Target, D,D-heptose 1,7-bisphosphate phosphatase from Gammaproteobacteria: MMKVAFLDRDGVINVDNGYVHHRENFVFTEGCTEALQLLEQKGFALIIVTNQSGIGRNYYSEQDYQQLTSWYREQLLQHGIAIAGIYHCPHAPEALCDCRKPAPGLFLQAAAQHDIDFASSIMIGDKQSDAEAATAAGIRHSYLLGPACGASTKKQPQYASLLDCVRNII

Starting antibody Fv: VH: EVKLEESGGGLVQPGGSMKLSCAASGFTGKIPSIDWVRQSPEKGLEWVAEIISNSDSYAIHYAESVKGRFTVSRDDSKSSVYLQMNSLRAEDTGIYYCSGNKLYYWGQGTLVTVSA VL: QVVLTQSPGIMSASPGEKVTITCSASSSVILIYWFQQKPGTSPKLWIYSTEYLLSGVPARFRGSGSGTSYSLTISRMEAEDAATYYCQQSSSDTVTFGGGTKLEIK

The predicted pose of the binder on its target:
Amino acid sequence: MMKVAFLDRDGVINVDNGYVHHRENFVFTEGCTEALQLLEQKGFALIIVTNQSGIGRNYYSEQDYQQLTSWYREQLLQHGIAIAGIYHCPHAPEALCDCRKPAPGLFLQAAAQHDIDFASSIMIGDKQSDAEAATAAGIRHSYLLGPACGASTKKQPQYASLLDCVRNII
Amino acid sequence: EVKLEESGGGLVQPGGSMKLSCAASGFTGKIPSIDWVRQSPEKGLEWVAEIISNSDSYAIHYAESVKGRFTVSRDDSKSSVYLQMNSLRAEDTGIYYCSGNKLYYWGQGTLVTVSA
Amino acid sequence: QVVLTQSPGIMSASPGEKVTITCSASSSVILIYWFQQKPGTSPKLWIYSTEYLLSGVPARFRGSGSGTSYSLTISRMEAEDAATYYCQQSSSDTVTFGGGTKLEIK
Repeated sequence: MMKVAFLDRDGVINVDNGYVHHRENFVFTEGCTEALQLLEQKGFALIIVTNQSGIGRNYYSEQDYQQLTSWYREQLLQHGIAIAGIYHCPHAPEALCDCRKPAPGLFLQAAAQHDIDFASSIMIGDKQSDAEAATAAGIRHSYLLGPACGASTKKQPQYASLLDCVRNII
Repeated sequence: EVKLEESGGGLVQPGGSMKLSCAASGFTGKIPSIDWVRQSPEKGLEWVAEIISNSDSYAIHYAESVKGRFTVSRDDSKSSVYLQMNSLRAEDTGIYYCSGNKLYYWGQGTLVTVSA
Repeated sequence: QVVLTQSPGIMSASPGEKVTITCSASSSVILIYWFQQKPGTSPKLWIYSTEYLLSGVPARFRGSGSGTSYSLTISRMEAEDAATYYCQQSSSDTVTFGGGTKLEIK
């Protein structure tokens, strides 16, 4: 069974400038490649789970999303980082789908393709809905990225950057 | 453009020693990882060793067939990785490649022949 | 130590034929990589993370599998596909290759 680090895309992998769908606007977060390499060294497979409501809102197409995804996946590969899977919810929030975080559907899609040990897996996101989706899927440990002043919630540890977060994972 | 170039191969007698070099260029920042992979007609591709960079240290791993005889080192000031090969055997004959970033980039290889 | 066993060791295929090369692992692995090598050249990464083709790899190639059983498939053999193919896996401290499959045209 796989031990997985599940990762949100926007605000975790790339700088979140809203509805990022062209590679010209896709900027890796500071320390991202080093953080992902460190997760692999700690024995985690890497899976990305992302809400992409811009598709359902018609701000960009599924093809736009797939072209960007193929590009950044190969950029990570060039740094020696293997993403085992990438799963997205294309729906607008009003669509009442079962895949949009905080529902656990994207995690369950990953489990349909991989033999995942959720109990030993982790989630790193930048929104509470990431942690809620992970908990619903059976993940015990979630981490949030964001300003240190947001550390008022005691449910999940909070870190300023992905690299700082990963350095504190046992 | 990332480039890897092996050098230092040649003919050596069994029990002898040889040092291979891998010169790297085109990486942004320091070289994150280098693997040595050898190839022979009998065995095909065979992983030999790796050196993985993290922070101010390196993780180094060896295949069982070379452990204790081969040593990987690096010199970041020369952008180079080295493979010191001691107690060489006929079975060590092959083309030696250096490969970067978890086998994404490959050099052209250097031939090592261990023969009496 | 994970042992990767490729089958067949050598095969020939006519243009247009479907080709399947298998890679069996002695214990479960997470991801398999495939390399293509032509005579006189270095290996090239061809398929990564089991199923993804590198840019420039023809769409007729497919990677698949899970657990201990993996394959590389060419839907319609072309002459340029003649090469030796290696599967590869990594653990935290070891890297292993399959023994290779030499694919010949005709």

The starting Fv sat against the target's helical residues Gln41, Arg73, Glu74, Leu77, Gln78 and His79 and its loop residues Met2, Gly80 and Ala84. Numbering is sequential along each chain; binder residues are marked VH or VL, and unmarked residues are the target's. Nothing was assayed, and all structures and effects on binding were computed.

The first mutant changed VH Tyr104 to Trp, VH Tyr105 to Arg and VL Tyr48 to Leu. In CDR-H3, VH Tyr104 had rested on Leu77 and Gln78, and VH Tyr105 had grazed Gln78. Framework VL Tyr48 had lain against Arg73 and Leu77, hydrogen bonding to the arginine. Incorporating these replacements was predicted to reduce affinity sharply relative to the baseline, the best design so far. No reliable pose emerged; disturbing both rings on Leu77 may have been responsible.

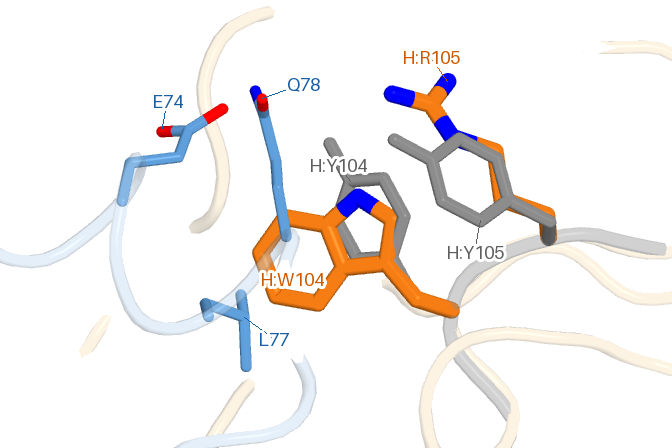
VH Tyr104 to Trp and VH Tyr105 to Arg, overlaid on the baseline pose near Glu74, Leu77 and Gln78, with old side chains gray, new ones orange and target residues blue. Each close-up shows one of several predicted models, with close polar atoms joined by dashes; some don't hold up in repeat predictions, and the text doesn't count them.

Next came VH Asn54 to Leu, VH Tyr104 to Glu and VL Leu54 to Lys. VH Asn54 had brushed Gln41, and the other two had contacted Leu77. The computed verdict was strongly detrimental. The complex could not be placed reliably, perhaps because charged groups made poor partners for the hydrophobic Leu77.

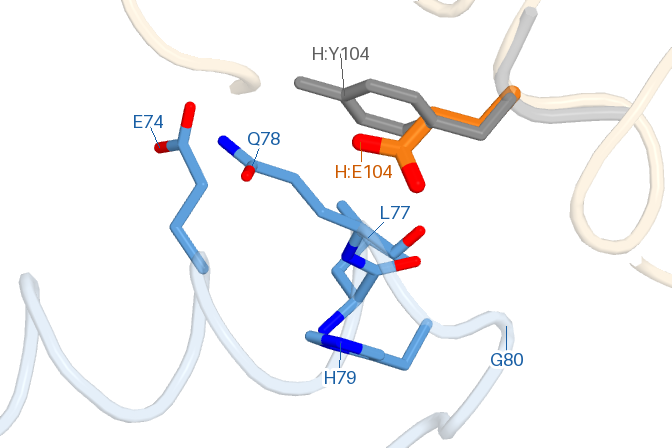
VH Tyr104 to Glu, overlaid on the baseline pose near Glu74, Leu77 and Gln78.

Another mutant combined VH Ser57 to Asp, away from the target; VH Tyr104 to Phe, on Leu77 and Gln78; and VL Leu31 to Phe, on Ala84. This sequence was predicted to bind more loosely. VH Phe104 kept the tyrosine's packing, VL Phe31 also reached Ala82, and the Arg73 hydrogen bond passed from VL Tyr48 to VL Tyr52. These contacts did not explain the loss.

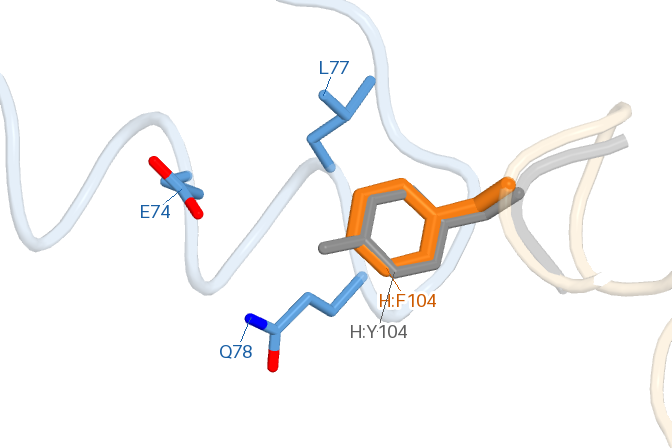
VH Tyr104 to Phe beside Glu74, Leu77 and Gln78.

VH Lys30 to Glu, VH Pro32 to Tyr and VL Leu31 to Asn followed. In CDR-H1, VH Lys30 had lacked a steady contact and VH Pro32 had skimmed Gln37; VL Leu31 had covered Ala84. With these changes, predicted affinity rose greatly. VH Tyr32 lay against Gln37 and Gly80 and hydrogen bonded to Glu40 and the Gln37 backbone. VH Glu30 stayed clear, VL Asn31 only grazed Ala84, and VL Tyr52 again took over the Arg73 bond. The tyrosine, offering both a broad ring and a hydroxyl, was the likeliest contributor, though it was not tested alone. All three replacements entered the baseline.

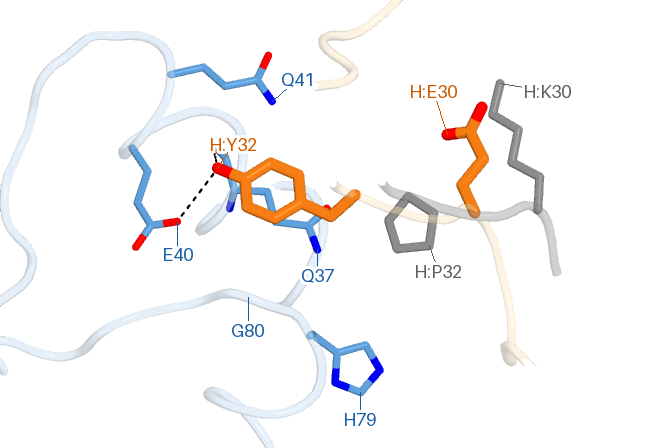
VH Pro32 to Tyr and VH Lys30 to Glu, with Gln37, Glu40 and Gly80.

The next replacements were VH Tyr104 to Gly, VH Tyr105 to Asn and VL Leu54 to Ser. VH Tyr104 had packed on Leu77 and Gln78, now also hydrogen bonding to Gln78, while the other two had touched the same helix lightly. Incorporating them was expected to cut affinity steeply. The pose became uncertain, plausibly because the smaller residues left this helix uncovered.

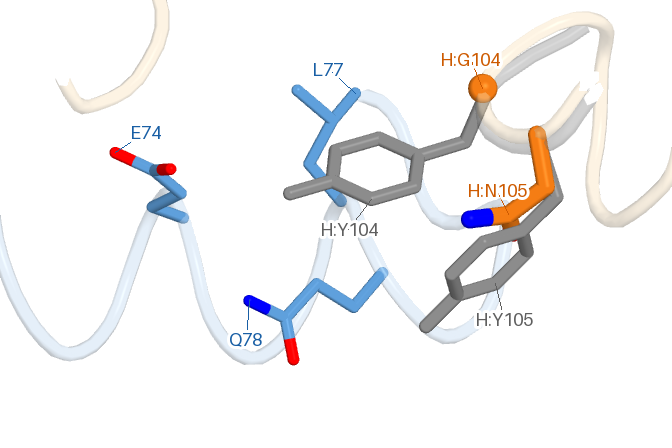
VH Tyr104 to Gly and VH Tyr105 to Asn, overlaid on the baseline pose near Glu74, Leu77 and Gln78.

Then came VH Tyr32 to His, at Gln37, Glu40 and Gly80; VH Tyr105 to Asn, at the edge of Gln78; and VL Ile30 to Tyr, on Met2. The variant was predicted to be highly detrimental. VH His32 kept the packing but lost the hydrogen bonds, suggesting that tyrosine's reach mattered. VH Asn105 left Gln78, VL Tyr30 stayed on Met2, and a new salt bridge from VH Lys102 to Glu40 did not make up the difference.

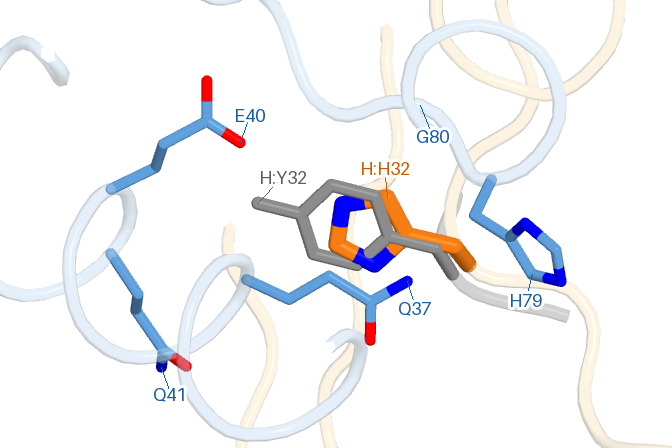
VH Tyr32 to His beside Gln37, Glu40 and Gly80.

A further mutant paired VL Ile30 to Tyr, on Met2, with VH Ser53 to Lys and VL Val95 to Ile, both at positions without steady contacts. This sequence bound more tightly in the prediction and became the baseline. VH Lys53, in CDR-H2, formed a salt bridge with Glu34, VL Tyr30 packed on Met2, and VL Ile95 remained clear. The charge pairing was a plausible but unproven cause.

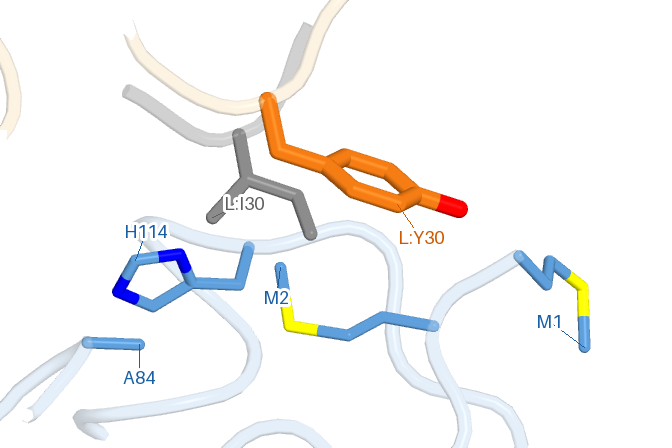
VL Ile30 to Tyr near Met1, Met2 and Ala84.

The binder was next modified by VH Tyr32 to Asn, VH Asn54 to Asp and VL Leu54 to Met. VH Tyr32 had by now added packing and a hydrogen bond at Gln41, which VH Asn54 brushed; VL Leu54 had rested on Glu74. Modelled affinity fell steeply. VH Asn32 retained only Gln37 packing, probably being too short to span the patch. VH Asp54 and VL Met54 made glancing contacts, and the VH Lys53 backbone bonded to Gln41.

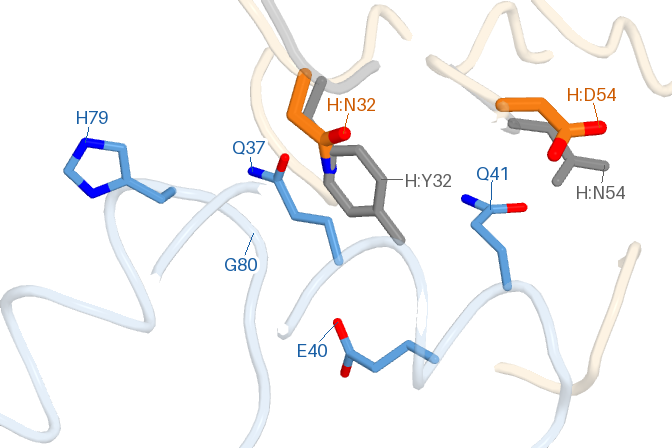
VH Tyr32 to Asn and VH Asn54 to Asp, with Gln37, Glu40 and Gln41.

VH Ser55 to Phe, VH Asn101 to His and VL Ser55 to His were tried together. VH Ser55 had grazed Leu38, VH Asn101 had bonded to the Gln78 backbone and leaned on His79, and VL Ser55 had bonded to Glu74 through backbone and side chain. Incorporating the set was predicted to reduce affinity greatly. No dependable pose was found; the rings may have crowded sites suited to small polar residues.

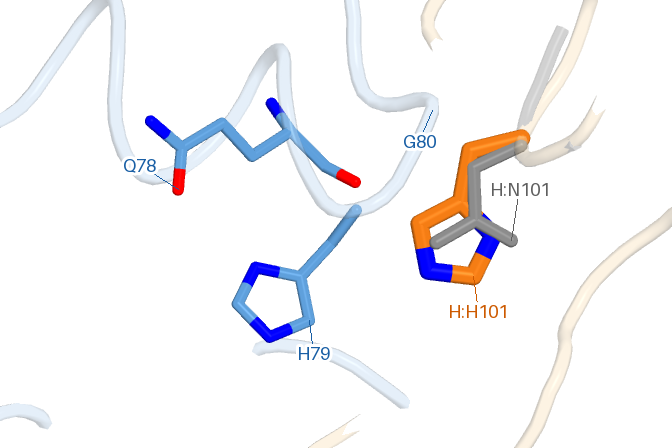
VH Asn101 to His, overlaid on the baseline pose near Gln78, His79 and Gly80.

The following mutant carried VH Asn101 to Glu, at Gln78 and His79; VH Lys102 to Arg, on Gly80; and VL Tyr52 to Phe, which replaced a residue packing on and hydrogen bonding to Arg73. The computed effect was severely detrimental. Packing persisted at each position, but the hydrogen bonds to the Gln78 backbone and Arg73 vanished. A carboxylate cannot donate to a backbone carbonyl and phenylalanine has no hydroxyl, which likely accounted for the loss.

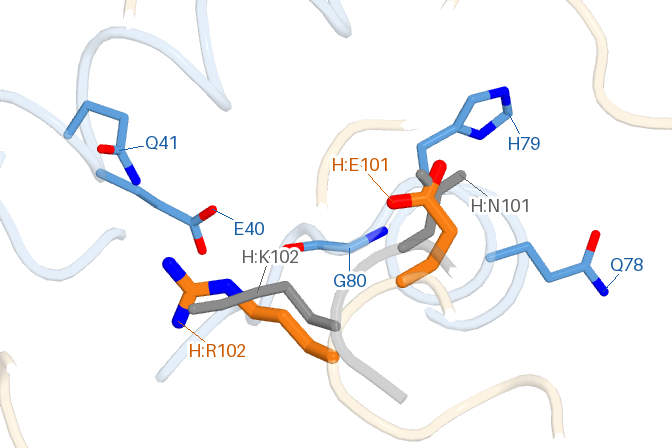
VH Asn101 to Glu and VH Lys102 to Arg near Glu40, Gln78, His79 and Gly80.

Next were VH Tyr32 to Asp, on the patch around Gln37; VH Lys53 to Tyr, at the Glu34 salt bridge; and VL Tyr30 to Leu, on Met2. The sequence was expected to bind more loosely. VH Asp32 kept some packing but no hydrogen bonds, and lay near Glu40. VH Tyr53 bonded to Gln41 through its backbone, VH Glu30 approached Glu34, and VL Leu30 stayed on Met2. Lost polar contacts and repulsion between acids probably both contributed.

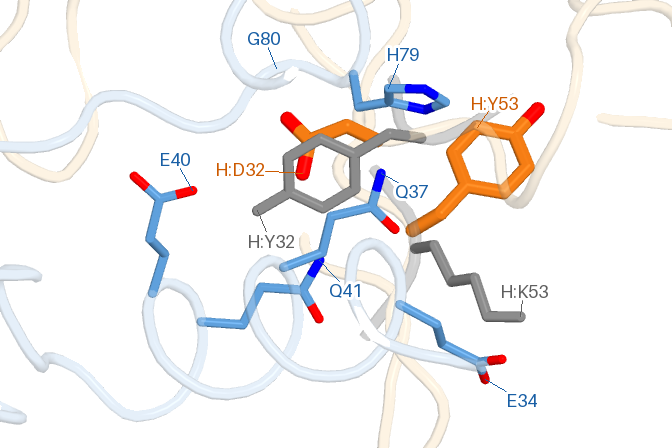
VH Tyr32 to Asp and VH Lys53 to Tyr, with Glu34, Gln37, Glu40 and Gln41.

Another set comprised VH Asn54 to Ile, at the fringe of Gln41; VH Tyr105 to Trp, now resting on Gln78; and VL Ser55 to Gly, bonded to Glu74. Through these replacements, predicted affinity fell. VH Ile54 packed on Gln41 and VH Trp105 added a bond to the Gln78 backbone, but VL Gly55 held Glu74 by its backbone alone. Losing the serine hydroxyl may have outweighed the added contacts.

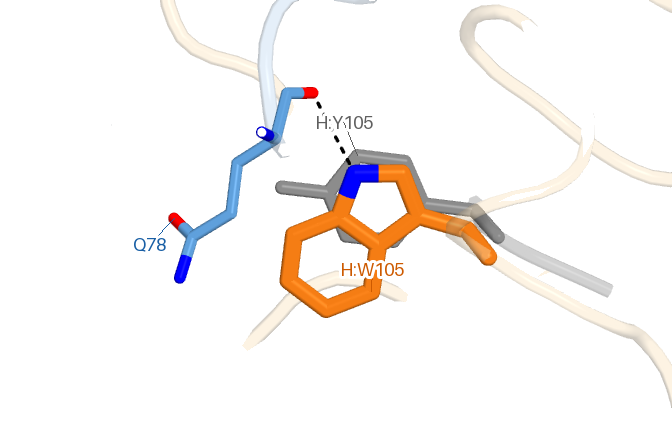
VH Tyr105 to Trp beside Gln78.

VH Asp56 to Gln, VH Leu103 to Tyr and VL Asn31 to Thr all altered residues without steady target contacts. Incorporating them was predicted to boost affinity, and they were kept. None of the new residues engaged the target, but their surroundings shifted. VH Lys102 formed a salt bridge with Glu40, VH Asn101 reached Gly80, and the VH Lys53 backbone bonded to Gln41. Meanwhile VH Tyr32 gave up its bonds to Gln37 and Glu40, and VH Ile52 left Gln41. The benefit appeared indirect, perhaps arising from altered loop shape.

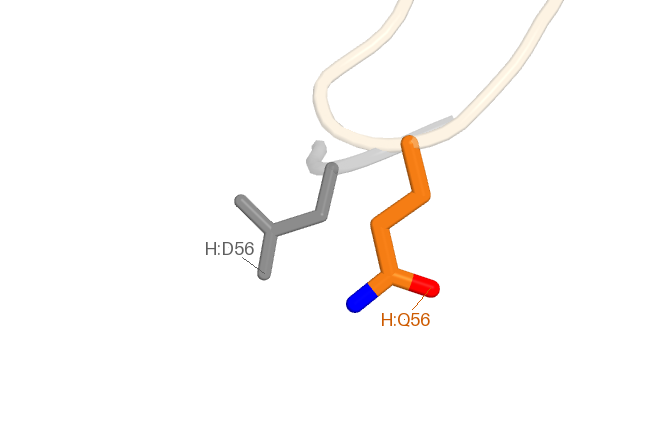
VH Asp56 to Gln, with no target residue near enough to be drawn.

Then VH Asn101 to Leu was combined with VL Tyr48 to Asn and VL Tyr52 to Leu. VH Asn101 had bonded to the Gln78 backbone and VL Tyr48 to Arg73, while VL Tyr52 had packed on Arg73 and Gly85 and bonded to the Ile86 backbone. The predicted verdict was strongly detrimental. No trustworthy pose remained, plausibly because the leucine side chains could not hydrogen bond and both rings flanking Arg73 were gone.

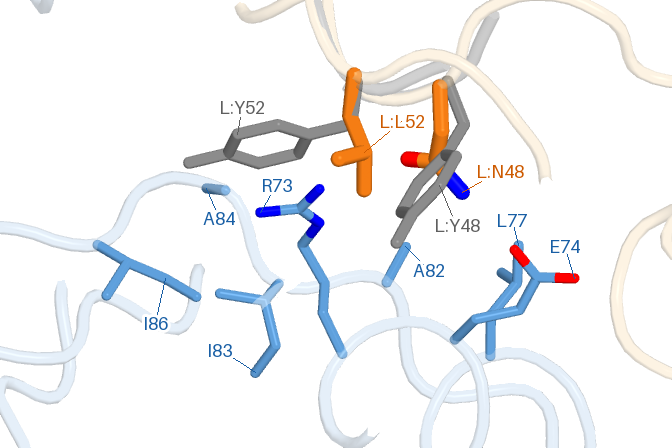
VL Tyr52 to Leu and VL Tyr48 to Asn, overlaid on the baseline pose near Arg73, Leu77 and Ile86.

The best design overall was the last baseline, with a confidently modelled interface and far better predicted binding than the start. It carried VH Glu30, Tyr32, Lys53, Gln56 and Tyr103, and VL Tyr30, Thr31 and Ile95.

Final Fv: VH: EVKLEESGGGLVQPGGSMKLSCAASGFTGEIYSIDWVRQSPEKGLEWVAEIIKNSQSYAIHYAESVKGRFTVSRDDSKSSVYLQMNSLRAEDTGIYYCSGNKYYYWGQGTLVTVSA VL: QVVLTQSPGIMSASPGEKVTITCSASSSVYTIYWFQQKPGTSPKLWIYSTEYLLSGVPARFRGSGSGTSYSLTISRMEAEDAATYYCQQSSSDTITFGGGTKLEIK

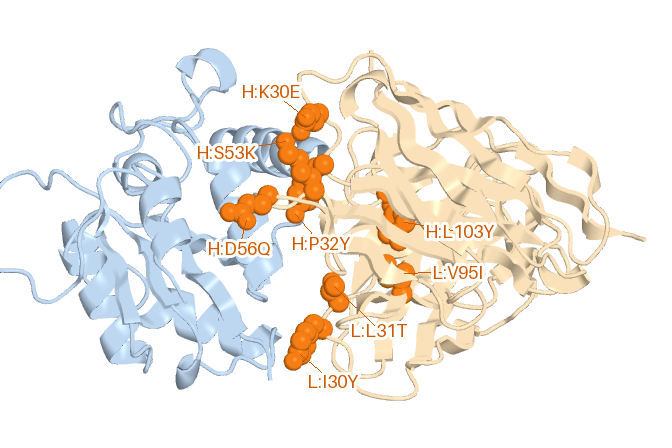
The final complex, with the target pale blue, the binder pale orange and side chains that differ from the start as orange spheres.

Because replacements came in groups, preferences at single positions remained inferences. The predictions favored tyrosines that could both pack and hydrogen bond: VH Tyr104 on Glu74, Leu77 and Gln78, VL Tyr48 and VL Tyr52 around Arg73, and VH Tyr32 on Gln37 and Gln41. They also favored small hydrogen bond donors, VH Asn101 for the Gln78 backbone and VL Ser55 for Glu74. Lysine suited VH position 102, opposite Glu40, and VH position 53, although its Glu34 bridge was absent from the final model. At the margins, VH Tyr105 covered Gln78, VL Leu54 rested on Glu74, VL Tyr30 covered Met1 and Met2, and VL Ser49 bonded to the Ile83 backbone. The predictions argued against charges beside Leu77, acids facing Glu34 or Glu40, shortening the central tyrosines, and trading hydrogen bonds for bulk.